Substitutions in a nanobody designed against human PRELID2

The target was human PRELI domain-containing protein 2 (PRELID2): MGVSVDVHQVYKYPFEQVVASFLRKYPNPMDKNVISVKIMEEKRDESTGVIYRKRIAICQNVVPEILRKSLSTLVILCWKKVSILKVPNIQLEEESWLNPRERNMAIRSHCLTWTQYASMKEESVFRESMENPNWTEFIQRGRISITGVGFLNCVLETFASTFLRQGAQKGIRIMEMLLKEQCGAPLAE

The starting nanobody, numbered sequentially along its chain, was: EVQLVESGGGLVQPGGSLRLSCAASGFTFSSIKMWWVRQAPGKGLEWVSEISHGGSNTKYPDSVKGRFTISRDNAKNTLYLQMNSLRPEDTAVYYCAKETPEYWYALYEGKEPTWDERGQGTLVTVSS

The two are predicted to dock like this:
Amino acid sequence: MGVSVDVHQVYKYPFEQVVASFLRKYPNPMDKNVISVKIMEEKRDESTGVIYRKRIAICQNVVPEILRKSLSTLVILCWKKVSILKVPNIQLEEESWLNPRERNMAIRSHCLTWTQYASMKEESVFRESMENPNWTEFIQRGRISITGVGFLNCVLETFASTFLRQGAQKGIRIMEMLLKEQCGAPLAE
Amino acid sequence: EVQLVESGGGLVQPGGSLRLSCAASGFTFSSIKMWWVRQAPGKGLEWVSEISHGGSNTKYPDSVKGRFTISRDNAKNTLYLQMNSLRPEDTAVYYCAKETPEYWYALYEGKEPTWDERGQGTLVTVSS
């Protein structure tokens, strides 16, 4: 069960430019929440050219601030009752598969923090558009499932769904800004 | 909420034709790749057509190439499959499916896709 948010976007820029901009997004000076990123594993499949990479990111925990600013009494009670939500930083594990020959990239991440209470996952794909090789299609699914806080699970999942959607919209805006700054106007055809 | 509703199935004689429709809602249909997949009795899901988000690029496996035509009307949020020269081996439940990230992870992990964002299906029976 849990909640999910789906995103579909067509960036009117070639795959290589979109991927280069995406990789600069982490770490990105426009995203103040990412503190550090460490590559844990990297493998190249010589037969396909696919590059697999696993990274650990440490991010500033903004959940306590977001929950404290909520007008919902139930969300505020959850903040006061669950001390583990107050940790200063959270850890994310990211895996990626970059296929430069077929011009696609798959990325999935999940939160290593709070695993006894929640499952938080994000899955993304970039691929060259079949409509126009100068365009890149982006699909993403964010998923949160909360357990272990009893009857408050649904309240927290609803709040988290709003946070996921806002984060996805922010990510798209950052990507479009980076692409425009580095590559100029979007390509029509 | 994603909803995909297939229609147009039925009983048809070999050599006949059918046109399937899929009504889509709950997502931006015009920005996503779509498939038709089928499941013959006692068999797994088999991909039978693919169409790009704008409709300009289509792909077919050899088993249906030249007989099946996928199309979409992005203004009506509808996906179509025109099936001609039908054969008894085309008997199956036909589903429309939208692209999800899970398809790509199955590909990279060497697994069969689950096609988990598909409709309830429409039965096509080709027999005398």
């Amino acid at each position: 069960m849990g909640v999910s948010v789906d995103v579909h976007q067509v960036y009117k820029y070639p795959f290589e430019q979109v991927v280069a901009s995406f990789l600069r997004k982490y770490p990105n000076p426009m995203d103040k929440n990412v503190i550090s990123v460490k590559i844990m594993e990297e493998k190249r499949d010589e037969s396909t050219g696919v590059i697999y990479r696993k990274r650990i990111a440490i991010c500033q925990n903004v959940v306590p601030e977001i929950l404290r600013k909520s007008l919902s009494t139930l969300v505020i009670l959850c903040w006061k009752k669950v001390s583990i939500l107050k940790v200063p930083n959270i850890q994310l594990e990211e895996e990626s598969w970059l296929n430069p020959r077929e011009r696609n990239m798959a990325i999935r991440s999940h939160c290593l923090t709070w695993t006894q209470y929640a499952s938080m996952k994000e899955e993304s794909v970039f691929r060259e558009s079949m409509e126009n090789p100068n365009w890149t299609e982006f699909i993403q699914r964010g998923r949160i499932s909360i357990t272990g806080v009893g009857f408050l699970n649904c309240v927290l999942e609803t709040f988290a769904s709003t946070f996921l959607r806002q984060g996805a919209q922010k990510g798209i805006r950052i990507m479009e800004m980076l692409l425009k700054e580095q590559c100029g106007a979007p390509l029509a055809e | 909420e994603v909803q995909l509703v297939e229609s147009g199935g039925g009983l048809v004689q070999p050599g006949g034709s059918l046109r399937l429709s899929c009504a889509a809602s709950g997502f931006t249909f015009s920005s996503i790749k779509m498939w038709w997949v089928r499941q013959a009795p006692g068999k797994g899901l088999e991909w039978v057509s693919e169409i790009s988000h704008g409709g300009s690029n289509t792909k077919y496996p050899d088993s249906v190439k030249g007989r099946f035509t996928i199309s979409r009307d992005n203004a009506k949020n509808t996906l179509y499959l025109q099936m001609n020269s039908l054969r008894p081996e085309d008997t199956a439940v036909y589903y429309c499916a939208k692209e999800t990230p899970e398809y790509w992870y199955a590909l990279y992990e060497g697994k069969e896709p689950t096609w988990d964002e598909r409709g309830q299906g429409t039965l096509v029976t080709v027999s005398s």

All structures and effects described here were computed by a predictive model, and none was confirmed by experiment.

The first design carried E99Y in the binder's CDR3, where E99 had formed a salt bridge with target R127, rested against I139 and lain near the like-charged E137. It was predicted to bind far worse than the start, which remained the current lead. The variant could not be placed reliably on the target, so its contacts were uncertain. Exchanging the charge partner of R127 for a bulky neutral ring was a plausible cause.

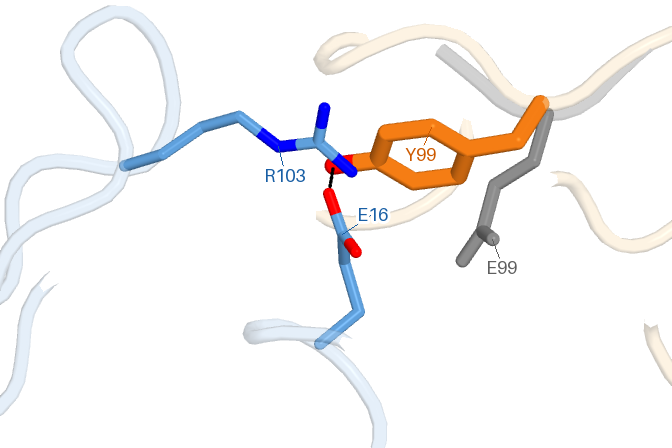
E99Y near target E16 and R103, with the old binder superimposed on the new pose, the old side chain in gray, the new one in orange and target residues in blue. Only one of the repeated predictions is pictured each time, with dashes for its possible hydrogen bonds; some don't hold up in repeat predictions, and the text doesn't count them.

Y105N replaced a CDR3 tyrosine that lay against target W97, A106, I107, R108 and E123 and hydrogen-bonded to the backbone of I107, R108 and S124. Predicted binding was essentially unchanged, and the substitution was not kept. N105 made only a hydrogen bond to target E123, while binder S31 gained contact with target H8 and Q9, and binder I32 with I139. These gains may have offset the loss of the ring.

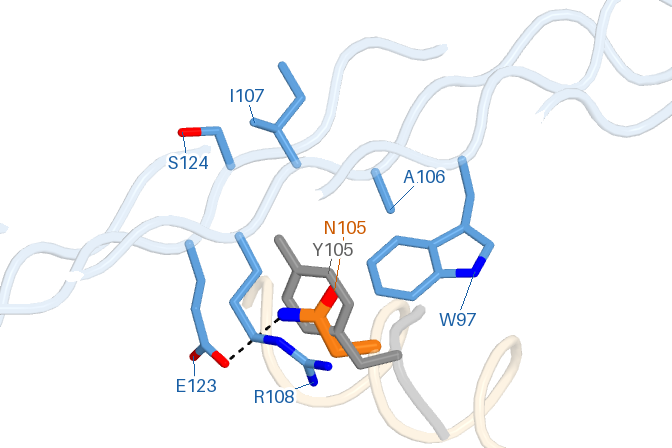
Y105N with target W97, A106, I107, R108, E123 and S124.

Y105F removed only the hydroxyl from the same tyrosine, the group able to hydrogen-bond to those target strands. This substitution was predicted to stabilize the complex greatly, and the design became the current lead. F105 kept all of the ring's packing partners without the hydrogen bonds. Burying the hydroxyl probably cost more than its bonds returned, which would also explain why tyrosine had done no better than asparagine.

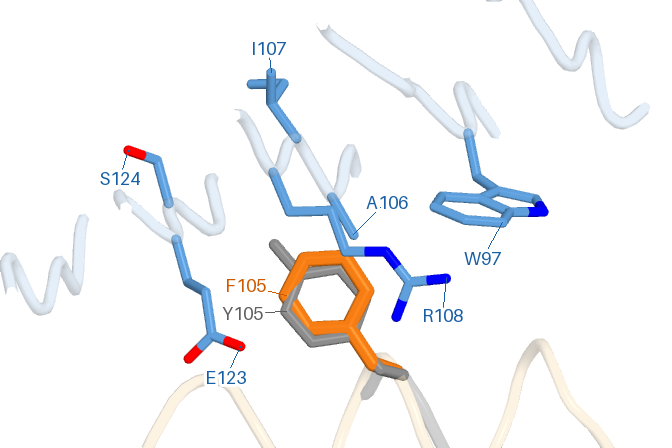
Y105F with target W97, A106, I107, R108, E123 and S124.

In CDR2, G55Y put a large side chain on a glycine whose backbone had hydrogen-bonded to target E131. The design was predicted to bind far worse than the current lead and was dropped. Y55 found no consistent partner, and the binder shifted on the target. Binder S30 and S31 formed new hydrogen bonds, but S52 lost its bond to target E131 and I32 left target H8. The loop may have needed the small size or backbone freedom of glycine.

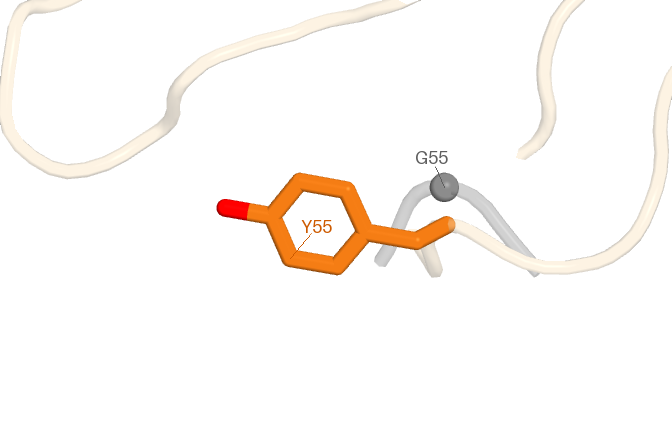
G55Y, with the old binder superimposed on the new pose and no target residue near enough to draw.

E102H changed a CDR3 glutamate that only grazed target E123. It left the predicted stability of the complex about the same and was not retained. H102 was equally peripheral, which suggested that this side chain mattered little. Elsewhere, binder E1 gained a salt bridge with target R165, while binder D116 lost those with R141 and R143.

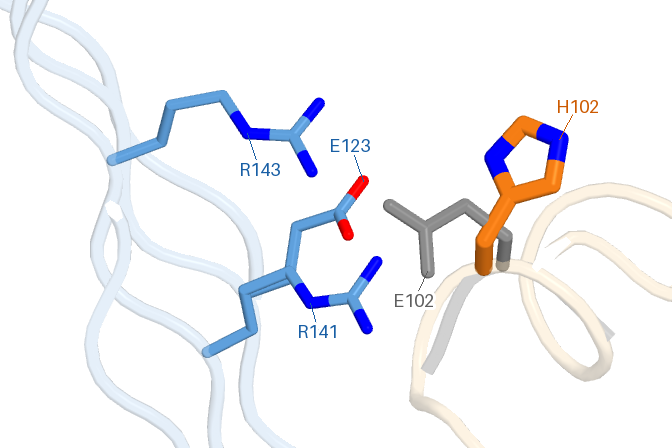
E102H with target E123, R141 and R143.

G54N altered the CDR2 glycine preceding G55, whose backbone also hydrogen-bonded to target E131. The substitution was predicted to destabilize the complex, so the current lead stood. N54 touched and hydrogen-bonded to E131, and binder H53 gained a bond to it too. However, binder S52 lost its hold on E131, and H53 its contact with target E137. Accommodating asparagine may have cost its neighbors more than it added.

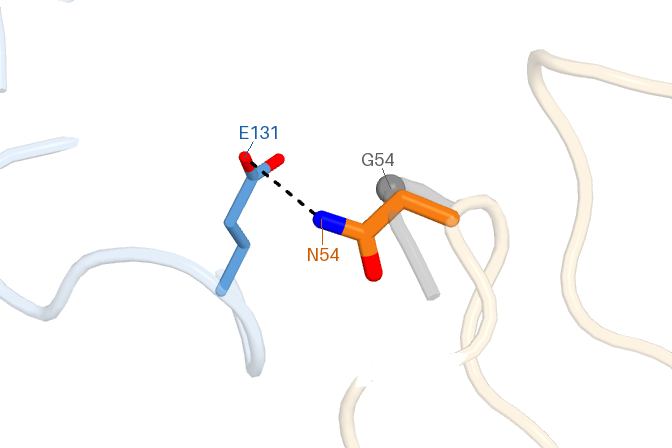
G54N with target E131.

G54S placed a serine at the same glycine, again beside target E131. This design was predicted to bind better and became the current lead, now carrying Y105F and G54S. S54 preserved the backbone hydrogen bond to E131 and added one from its side chain. Binder S31 and H53 gained backbone bonds to target H8 and E131, respectively, although G55 lost its bond and H53 again left E137. The short hydroxyl apparently reached the carboxylate without sacrificing the backbone interaction, as asparagine had not.

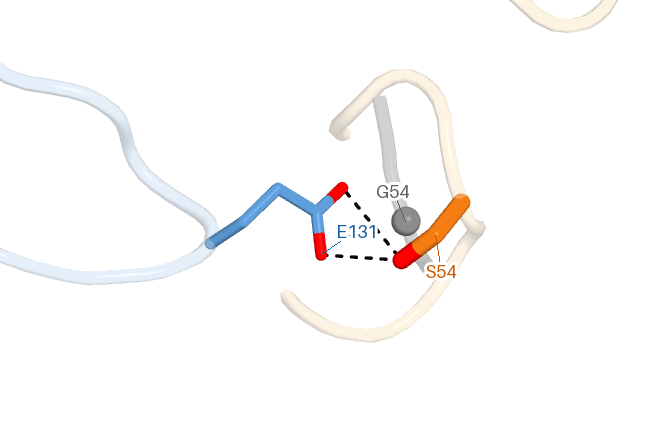
G54S with target E131.

The next design combined H53W in CDR2 with T100P in CDR3. H53 had touched target E131 and bonded to it through the backbone, and T100 had rested on target R141. Together they were predicted to destabilize the complex severely, and neither was kept. W53 reached target V10, E131 and W135 and hydrogen-bonded to E137, but P100 scarcely met R141. Binder K33, E99 and W104 lost contact with target M130, I139 and N104, respectively. Proline may have distorted CDR3, or tryptophan may have displaced the loops, but the two effects could not be separated.

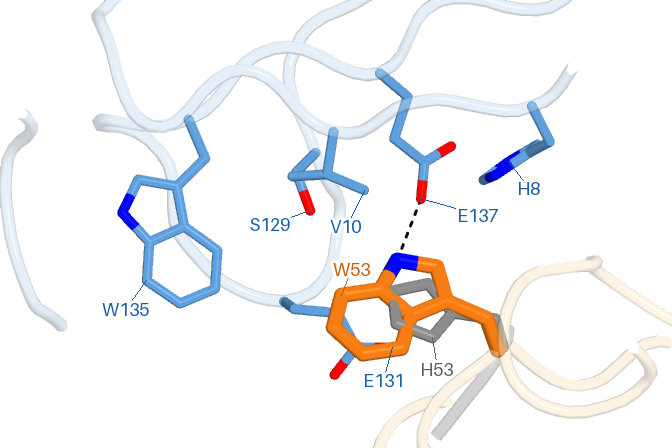
H53W with target H8, V10, S129, E131, W135 and E137.

H53K, at the same histidine beside E131, was paired with Y108W in CDR3. Y108 had nestled against target V50, W97, N99 and A106 and hydrogen-bonded to N104. The pair was predicted to bind far worse, leaving the current lead in place. No dependable pose emerged, so contacts could not explain the result. The larger ring may not have fitted the tyrosine's site, although the lysine could equally have been responsible.

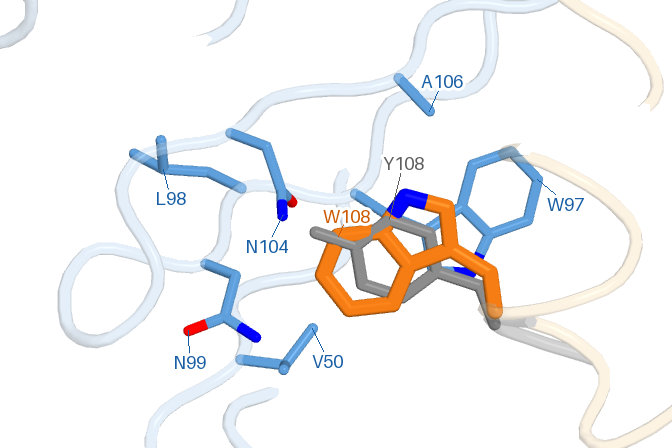
Y108W with target V50, W97, L98, N99, N104 and A106.

E50F and K98W exchanged two charged binder residues for aromatic ones. E50 in CDR2 had contacted target M130, and K98 in CDR3 had sat near the like-charged target R141. A large destabilization was predicted, and the design was set aside. F50 still met M130, and W98 lay against target D6 and H8. Binder S31 and H53 lost their backbone bonds to the target, and K33 lost contact with M130. The added bulk probably disturbed these neighbors, though neither substitution was tested alone.

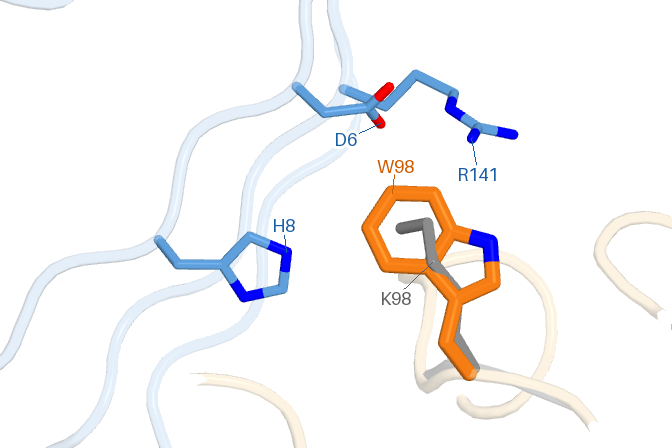
K98W with target D6, H8 and R141.

H53Y and N57S were made together in CDR2, where H53 had engaged target E131 and N57 had touched target M130 and hydrogen-bonded to its backbone. The design was predicted to bind better, and both substitutions entered the current lead. Y53 spread across target V10, E131 and E137, while S57 stayed against M130 without the hydrogen bond. Binder K98 also gained a salt bridge with target D6, and Y108 a bond to the backbone of target N99. Broader packing by the ring, perhaps eased by the smaller residue at 57, was a likely reason, but the gain belonged to the pair.

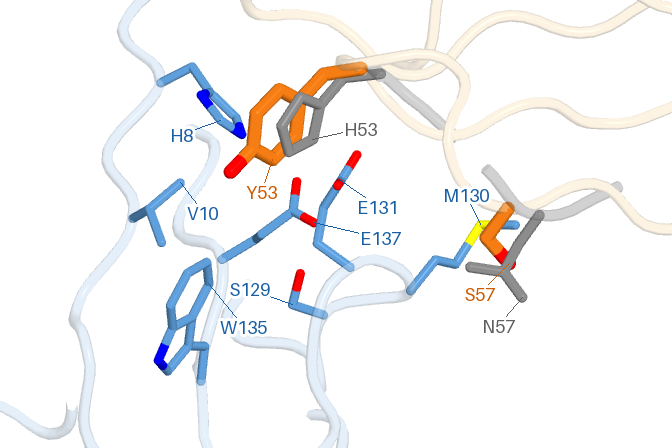
H53Y and N57S with target H8, V10, S129, M130, E131, W135 and E137.

K59M removed the charge from a CDR2 lysine that leaned on target M130. The variant was predicted to bind about as well as the current lead and was not carried forward. M59 only brushed M130, so the more hydrophobic side chain apparently added no useful packing. Binder Y53 gained a backbone bond to target E131, while binder Y108 lost its bonds to the backbone of N99 and N104.

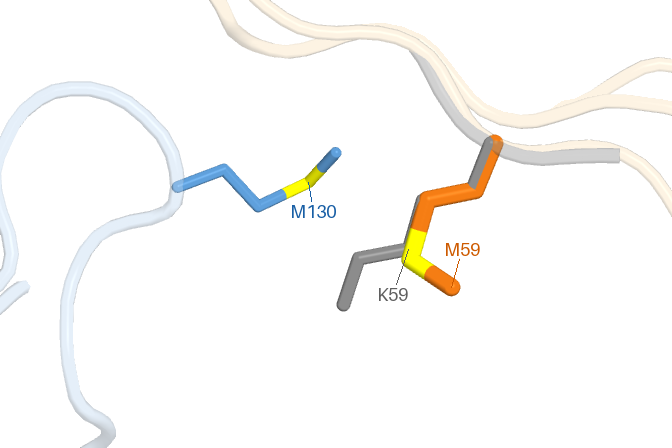
K59M with target M130.

G55S added a small side chain to binder G55, which by then made only marginal contact with target E131. It was predicted to bind worse, and glycine was retained. S55 had no lasting target contact, and despite some new polar interactions elsewhere, binder S31, K33 and S52 lost packing against target H8, R127 and E131, respectively. As with G55Y, the result suggested that glycine served the shape of the loop.

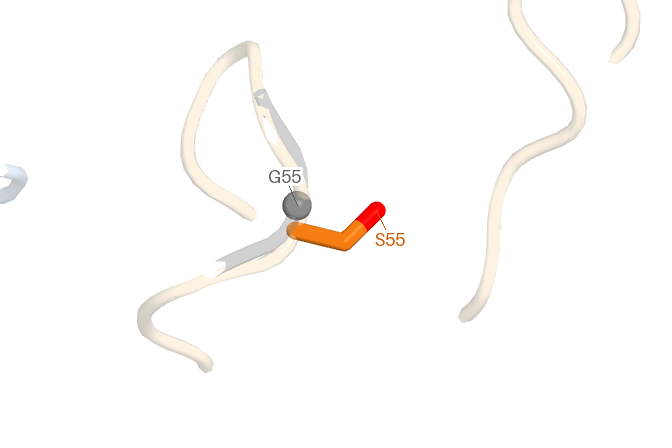
G55S, with no target residue near enough to draw.

E50M substituted a flexible nonpolar side chain for the binder glutamate next to target M130. No appreciable change in binding was predicted, and the current lead was kept. M50 maintained the contact with M130, while binder K33 and K59 lost packing against target R127 and M130, respectively. The charge at position 50 therefore seemed dispensable, although this did not show whether phenylalanine had been tolerated there.

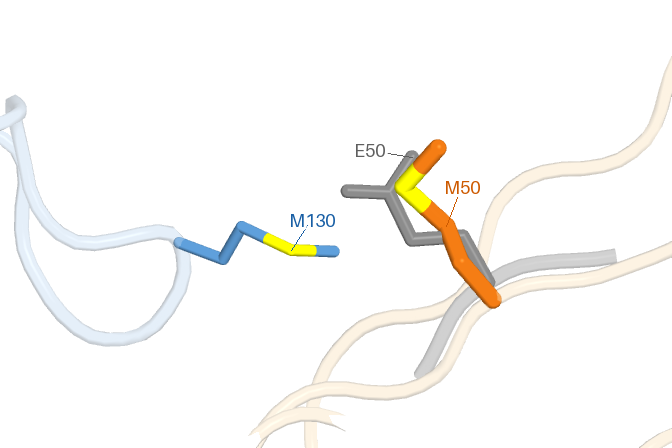
E50M with target M130.

The best design overall carried H53Y, G54S, N57S and Y105F and was predicted to bind far better than the start, with a confidently modelled interface. Its sequence was: EVQLVESGGGLVQPGGSLRLSCAASGFTFSSIKMWWVRQAPGKGLEWVSEISYSGSSTKYPDSVKGRFTISRDNAKNTLYLQMNSLRPEDTAVYYCAKETPEYWFALYEGKEPTWDERGQGTLVTVSS

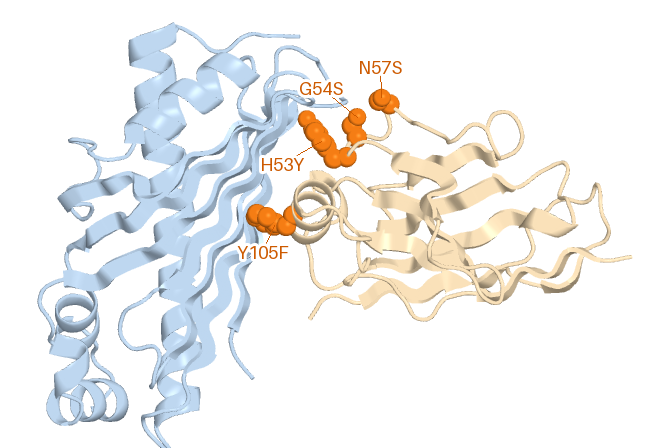
The final complex, with the target in pale blue, the binder in pale orange and the side chains that differ from the start as orange spheres.

Taken together, the predictions favored a binder whose CDR3 covered the target's strands with aromatic side chains. These were F105, without a hydroxyl, against target W97 and A106 to R108, Y108 against target V50, W97 and N99, and W104 against target V125 and R127. Salt bridges accompanied this packing, joining binder E99, E109, E117 and K98 to target R127, R108, R141 and D6, respectively, although only E99 was varied on its own. In CDR2, the predictions favored small hydrogen-bond donors around target E131, namely S52, S54 and S56, together with the pairing of Y53 near target V10 and S57 on M130.

The predictions disfavored replacing binder G55, placing asparagine at 54 or exchanging E99 for tyrosine, as well as the combinations H53W with T100P, H53K with Y108W, and E50F with K98W. Methionine at 50 or 59 and histidine at 102 offered no predicted benefit.